# Nanobody design against a Bacteroidia zinc-binding protein

The target is a zinc-binding protein from Bacteroidia: MEAKLSGCDKKSVKVVFACSGTADVGELSDLVARKLQKKMKVQMKCLASVGAGVPEMIDSIRGAKILVIDGCSKDCGKLILCKNEISDFTHLRLTELGYTKGATLADAHNVDAVYEVASALL

The starting nanobody, numbered sequentially along its chain, is: QVQLQESGGGLVQAGGSLRLSCAASGSTSSITLLGWYRQAPGKLRELVAAILLGGTLVYADSVKGRFTISRDNAKNTVYLQMNSLKAEDTAVYYCNARTRRGGRVVPYWGQGTQVTVSS

Predicted starting complex, target first:
């Protein structure tokens, strides 16, 4: 089938963005987003494309069910979406789950723990 | 070293309401998340609602608008108000606390309380 996902299903496309920053909590956000894509019908999309204002990317996520995972209070993922006039999304900040920037293991245990919360938000 | 005790479960007709309570005791100052999970027979345990650090509230999509999580910090107690109950809400409901322990976040669980919604 060559057609893009169209409105024929009428179901929301599910999208996840991760801040994927260089800090440990950014790495954790990235790994969780990748697990969501692997285990659920969720597409992890490129946050950098939104940040660059790529029209095709911004149009493709309009109307989707969006989860944005930020590692810390800088909220880069949230800010990028907001600056591109996308305000209808769920936001999860990992430090609010008890992870400390600079003192967080980006391991399977923590990925699974965050996944349990993140999957419920999609 | 966190102990959790649930109460408030029971049998209720569809469309009815229940209020669950969970009292936390022990080393409660390290708690970073308090919340509720549920597990129906043959299904995986799933998050229902949680209160994060800073007071941010999280709800599963399936319960948004019907369930409300709240807490009484003086009593170290979290509540789940469940309205407009449906048969699909039938499950054992578990209180969950998460605590920071080094570079990881470690869960503690209550024993669970049964909620049964009859049609």
């Amino acid at each position: 089938m060559e057609a893009k996902l169209s409105g024929c299903d009428k179901k929301s496309v599910k999208v996840v963005f991760a801040c994927s920053g260089t800090a440990d909590v950014g790495e954790l956000s990235d790994l969780v987003a990748r697990k969501l894509q692997k285990k659920m019908k969720v597409q992890m999309k490129c946050l950098a494309s939104v940040g660059a204002g790529v029209p095709e990317m911004i149009d493709s996520i309009r109307g989707a069910k969006i989860l944005v995972i930020d590692g810390c209070s800088k909220d880069c993922g949230k800010l990028i979406l907001c600056k591109n006039e996308i305000s209808d999304f769920t936001h999860l900040r990992l430090t609010e789950l008890g992870y400390t920037k600079g003192a967080t293991l980006a391991d399977a245990h923590n990925v699974d723990a965050v996944y349990e919360v993140a999957s419920a938000l999609l | 070293q966190v102990q959790l005790q649930e109460s408030g479960g029971g049998l209720v007709q569809a469309g009815g309401s229940l209020r669950l309570s969970c009292a936390a005791s022990g080393s409660t100052s390290s708690i970073t998340l308090l919340g509720w999970y549920r597990q129906a027979p043959g299904k995986l345990r799933e998050l229902v609602a949680a209160i994060l650090l800073g007071g941010t509230l999280v709800y599963a999509d399936s319960v948004k608008g019907r369930f409300t999580i709240s807490r009484d910090n003086a009593k170290n107690t979290v509540y789940l108000q469940m309205n407009s109950l449906k048969a699909e809400d039938t499950a054992v409901y578990y209180c969950n606390a998460r605590t920071r322990r080094g570079g990881r976040v470690v869960p503690y669980w209550g024993q669970g309380t049964q909620v049964t919604v009859s049609s």

All structures and outcomes here are computed predictions, and none comes from an experiment.

## CDR2 and the tip of CDR3

The first step incorporates Y59H, which is predicted to boost affinity. The CDR2 tyrosine only grazes target A120 and L121, and the histidine only grazes L121, so local contacts explain little. Elsewhere, binder Y37 gains a hydrogen bond to target E116, and binder D61 forms a backbone hydrogen bond with target A120. The benefit may come from a better seating of the framework. This variant becomes the parent sequence.

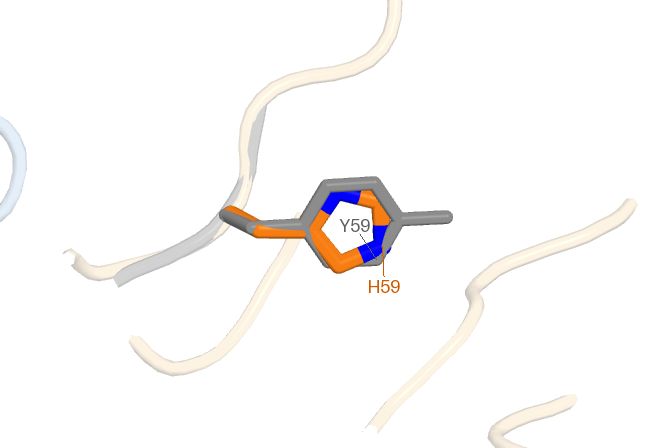
Y59H, with no target residue near enough to draw; close-ups show the old side chain in gray, the new one in orange and target residues in blue. In every panel, a dashed line is a polar contact in that particular model; the text counts only contacts that most of the models share.

With L52F/R104Y applied, predicted binding is greatly reduced. In the parent, binder L52 rests against target E96 and L97, while binder R104 lies along target L105, H109 and N110 and forms a salt bridge with D107. The variant cannot be placed reliably on the target, so its contacts are unknown. Added bulk or lost charge could be responsible, and the pair is dropped.

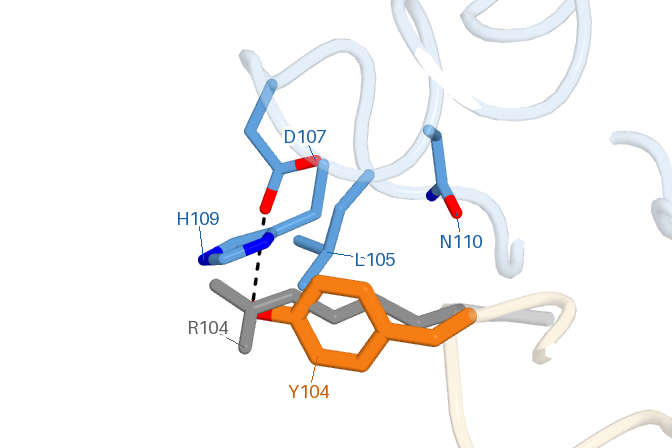
R104Y beside target L105, D107, H109 and N110.

Relative to the parent sequence, G103F weakens the modelled association. The CDR3 glycine hydrogen-bonds through its backbone to target L105 and N110. Phenylalanine keeps these bonds and adds contact with target A103, T104 and L105, so the contacts do not account for the decline. The loop may need a backbone shape that glycine adopts more easily. The glycine stays.

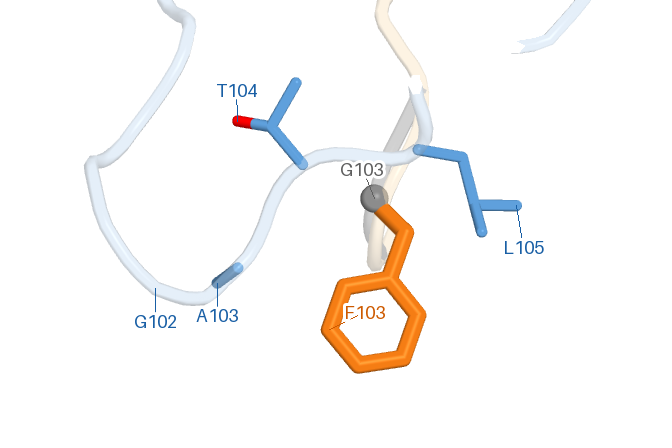
G103F with target G102, A103, T104 and L105.

Predicted engagement of the target by the R104L variant wanes sharply. Leucine makes no lasting contact, giving up both the salt bridge to target D107 and the packing along L105, H109 and N110. The neighbouring binder G103 also loses its backbone bond to target L105. Arginine, with a long stem and a charged tip, appears to anchor this loop in a way that a shorter, nonpolar side chain cannot, and it is retained.

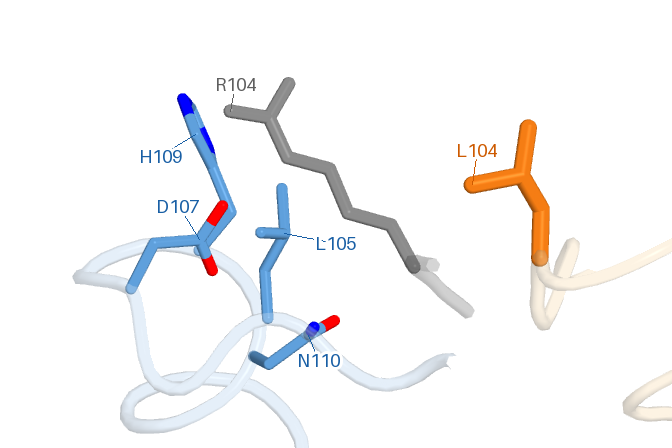
R104L with target L105, D107, H109 and N110.

## CDR1 and CDR3 along the target's loop

Versus the parent sequence, T32S is expected to bind worse. In CDR1, the threonine hydrogen-bonds to the backbone of target L97 and sits against G98. Serine keeps the bond but loses the packing, and the framework's hydrogen bonds to target E116 and A120 disappear too. A glycine leaves the target's backbone exposed, and threonine's methyl group probably helps cover it. The swap is set aside.

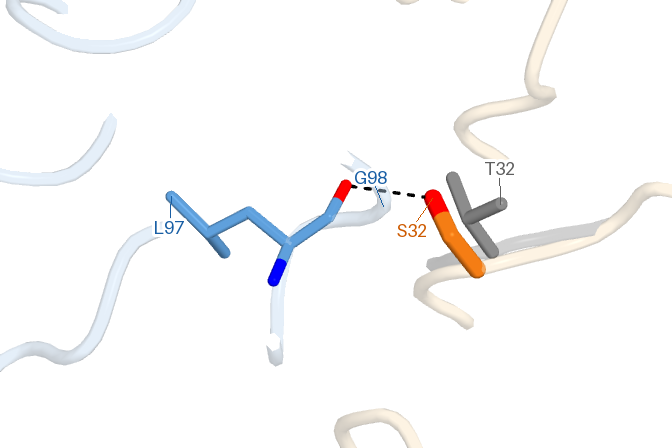
T32S next to target L97 and G98.

G103I on the target is a probable impairment, and a large one. Isoleucine touches target A103 and L105 and keeps the bond to N110, but the backbone bond to L105 is gone. Binder R104 also loses its packing against target L105 and N110. Both replacements for this glycine fare worse, and the beta-branched one may cost more because it restricts the backbone more. The parent is unchanged.

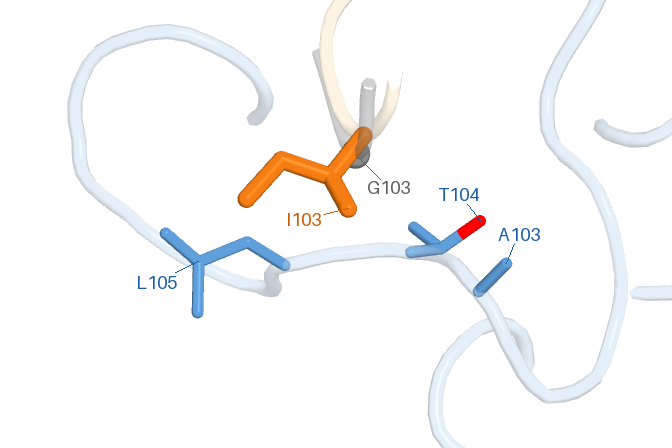
G103I beside target A103, T104 and L105.

Incorporating V105D is predicted to reduce affinity. The CDR3 valine lies against target Y99, and its backbone hydrogen-bonds to H109 and N110. Aspartate preserves those bonds but trades Y99 for A113. The likely cost is a carboxylate partly shielded from water with no positive partner, in a spot that suits a small hydrophobic group. Valine is kept.

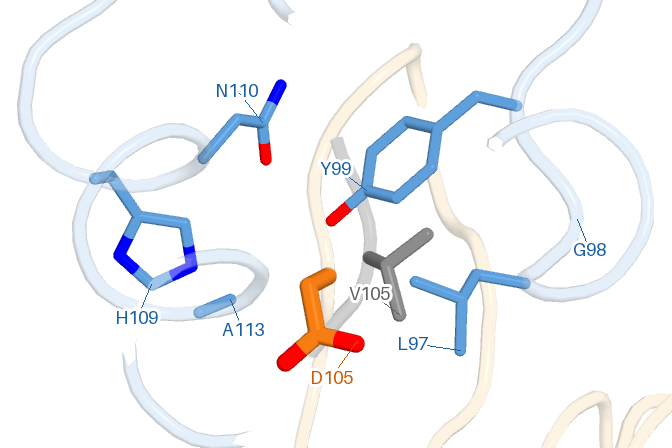
V105D among target L97, G98, Y99, H109, N110 and A113.

## The loops facing the target's helices

With V58D applied, binding is presumably much reduced. The CDR2 valine leans on target L121, whereas aspartate finds no stable partner. Binder L47 shifts from target V117 toward L121, and the hydrogen bonds from binder Y37 to target E116 and from binder T56 to target E96 are lost. A charge beside this hydrophobic end of the helix seems to displace the nanobody, and the swap goes no further.

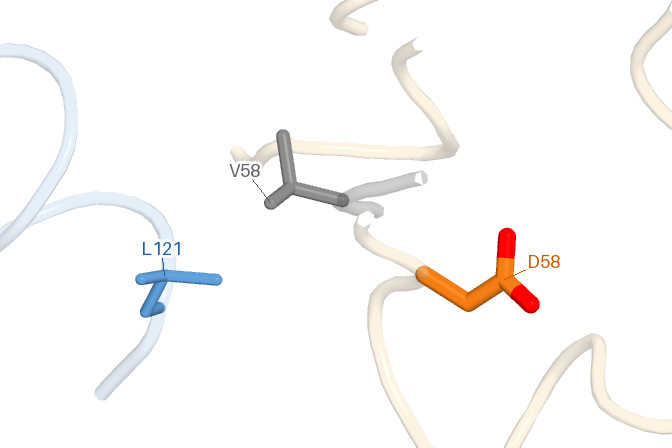
V58D next to target L121.

Relative to the parent sequence, T56R/P107Q strengthens the predicted association. In CDR2, threonine's hydrogen bond to target E96 gives way to an arginine salt bridge, and the longer side chain also reaches the backbone of target H91. In CDR3, proline has no consistent contact, while glutamine hydrogen-bonds to target E116. Each swap offers a suitable partner to a glutamate, but neither is tested alone, so the gain belongs to the pair. Both join Y59H in the parent sequence.

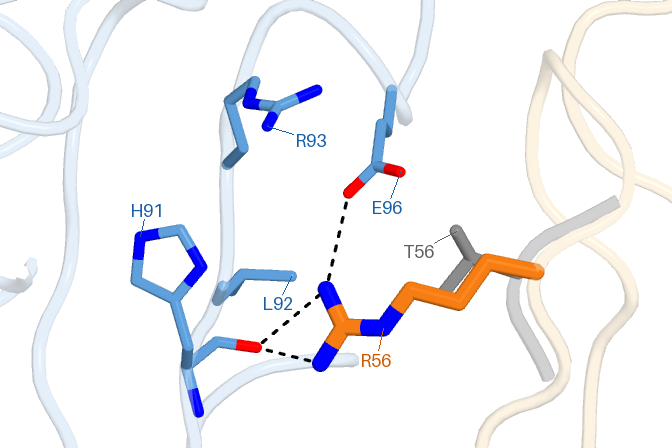
T56R with target H91, L92, R93 and E96.

Modelled engagement by the T32H/R98V variant wanes. Histidine lies against target G98, as threonine does. Binder R98, in CDR3, contacts target A113, hydrogen-bonds to its backbone and forms a salt bridge with E116, while valine merely brushes target L97. Binder R45 picks up a salt bridge to E116, but binder Y37 and Q107 lose their hydrogen bonds to it. The decline cannot be assigned to either swap, and neither is kept.

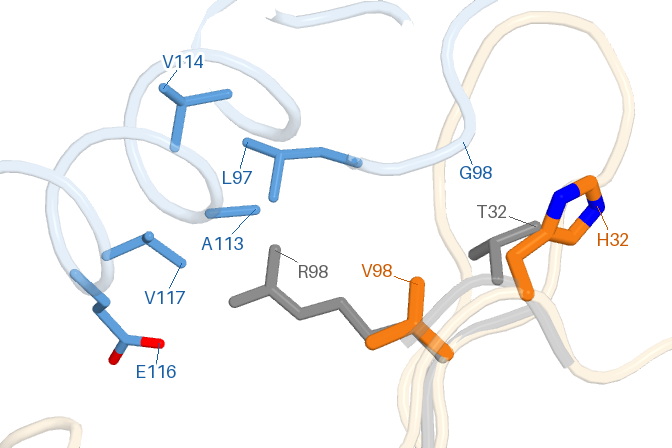
R98V and T32H with target L97, G98, A113, V114, E116 and V117.

Versus the parent sequence, T32R/R104N is predicted to bind far worse. The swaps replace the threonine beside target G98 and the arginine paired with target D107, and no dependable binding arrangement emerges. Since R104L alone is so costly, losing that arginine is a plausible cause, although crowding at binder position 32 may contribute. The pair is discarded.

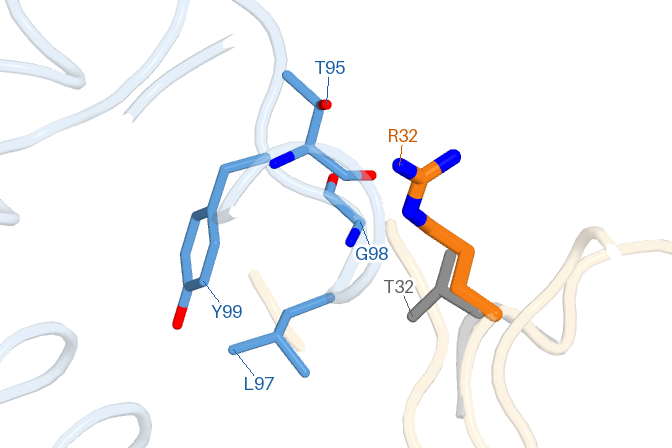
T32R, with the variant laid onto the parent's pose, near target T95, L97, G98 and Y99.

L52T on the target is a probable impairment. Leucine fits against target E96 and L97, but the shorter, more polar threonine hardly reaches them, and binder L53 loses its packing against E96 as well. New contacts from binder V58 and R100 evidently do not compensate. This position seems to need leucine's nonpolar reach, so leucine remains.

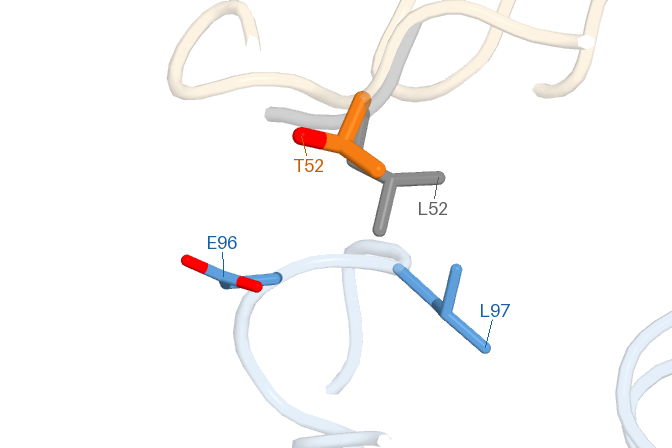
L52T beside target E96 and L97.

Incorporating R98Q is expected to boost affinity. Glutamine only skims target A113, giving up arginine's hydrogen bond there and its salt bridge to E116. Meanwhile, binder R100 gains a hydrogen bond to the backbone of target L97 and settles against G98 and Y99. A smaller, neutral residue may let CDR3 seat better, though the loop loses some other packing and the contacts leave the cause uncertain. The result also argues against blaming the lost salt bridge for the T32H/R98V decline. R98Q enters the parent sequence.

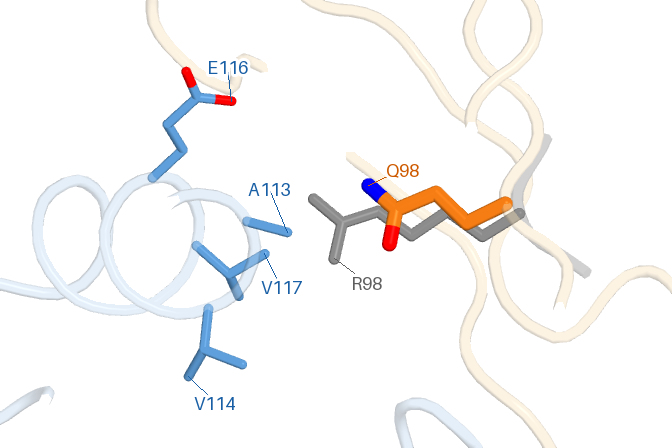
R98Q with target A113, V114, E116 and V117.

## Around target residues 96 to 99

With L53M applied, binding is presumably maintained. Leucine and methionine both lie against target E96 and form a backbone-to-backbone hydrogen bond with it. That bond needs no particular side chain, and methionine appears to provide equivalent packing. With no clear gain, the parent keeps leucine.

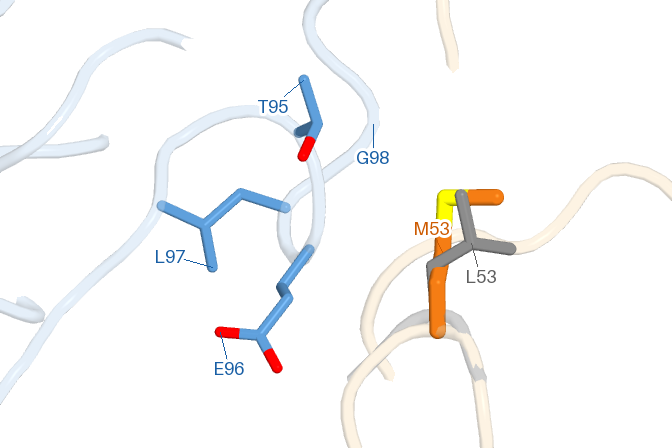
L53M near target T95, E96, L97 and G98.

Relative to the parent sequence, R100T leaves the modelled association essentially unaltered. Threonine gives up arginine's bond to target L97 and its packing against G98 and Y99, and bonds to the backbone of G98 instead. Binder V105 now contacts target Y99, which may make up the difference. The new R100 contacts seen with R98Q therefore look replaceable. The swap is not carried forward.

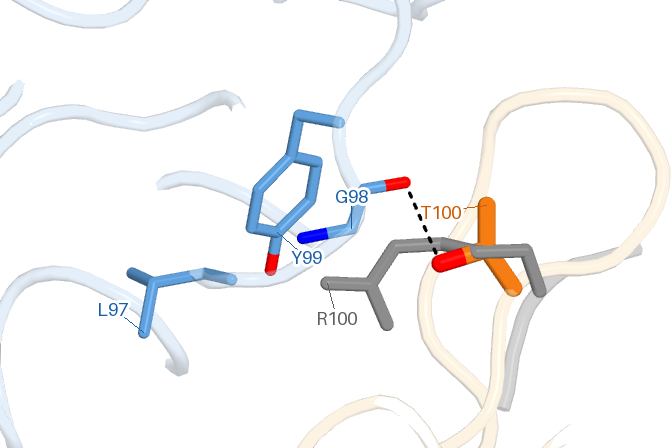
R100T with target L97, G98 and Y99.

Predicted engagement by the T32N variant persists largely unchanged. Asparagine stays against target G98 but lacks threonine's hydrogen bond to the L97 backbone. Serine does the reverse and fares worse, which suggests that covering G98 matters more than the bond, although those swaps are made on different parents. Threonine stays.

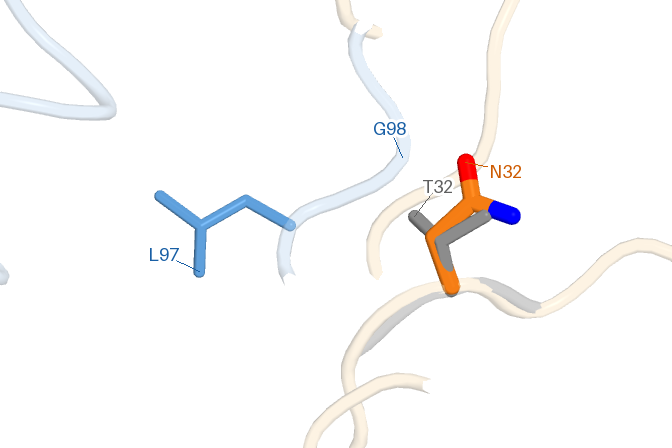
T32N beside target L97 and G98.

Versus the parent sequence, L53K is expected to bind about equally well. Lysine keeps the backbone bond and packing with target E96 but forms no salt bridge with it. Its aliphatic stem probably stands in for leucine, as methionine does, with the charge left in solvent. The swap is not adopted.

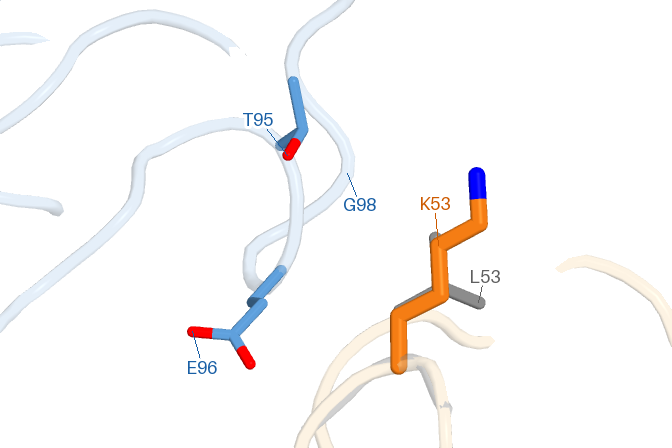
L53K near target T95, E96 and G98.

## The assembled interface

The best design carries T56R/Y59H/R98Q/P107Q. It is predicted to bind far better than the starting nanobody, and its interface is modelled with confidence.

Its sequence is: QVQLQESGGGLVQAGGSLRLSCAASGSTSSITLLGWYRQAPGKLRELVAAILLGGRLVHADSVKGRFTISRDNAKNTVYLQMNSLKAEDTAVYYCNAQTRRGGRVVQYWGQGTQVTVSS

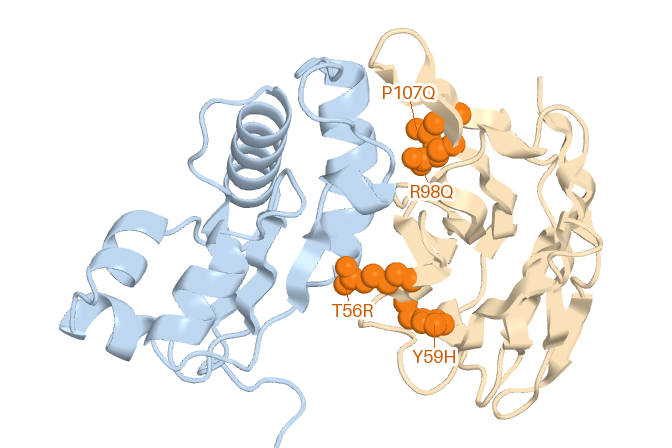
The final complex, with the target in pale blue, the binder in pale orange and side chains that differ from the start as orange spheres.

## What this target wants

The predictions favor a CDR3 tip with glycine at 103, arginine at 104 and a small hydrophobic residue such as valine at 105. This segment makes backbone hydrogen bonds to target L105 and N110 and supplies a positive charge for D107. Every variant lacking the arginine is predicted to bind far worse.

Along target E96 to G98, they favor leucine at binder 52 and a residue at 32 that covers G98, such as threonine or asparagine. Arginine at 56 pairs with target E96, though its benefit is seen only together with Q107. Binder 53 accepts leucine, methionine or lysine, and 100 accepts arginine or threonine.

The target's last helix meets the framework in the final model. Binder L47 and A60 give nonpolar cover to target V117 and A120, binder Y37 and R45 meet E116, and binder D61 pairs with the nearby target K65. These positions are not varied, so their importance is inferred from contacts alone. Close by, the predictions prefer histidine to tyrosine at binder 59 and glutamine to arginine at 98, though neither makes much direct contact.

The swaps to avoid, on these predictions, are bulky residues at binder 103, aspartate at 58 or 105, serine at 32, threonine at 52 and the loss of arginine at 104.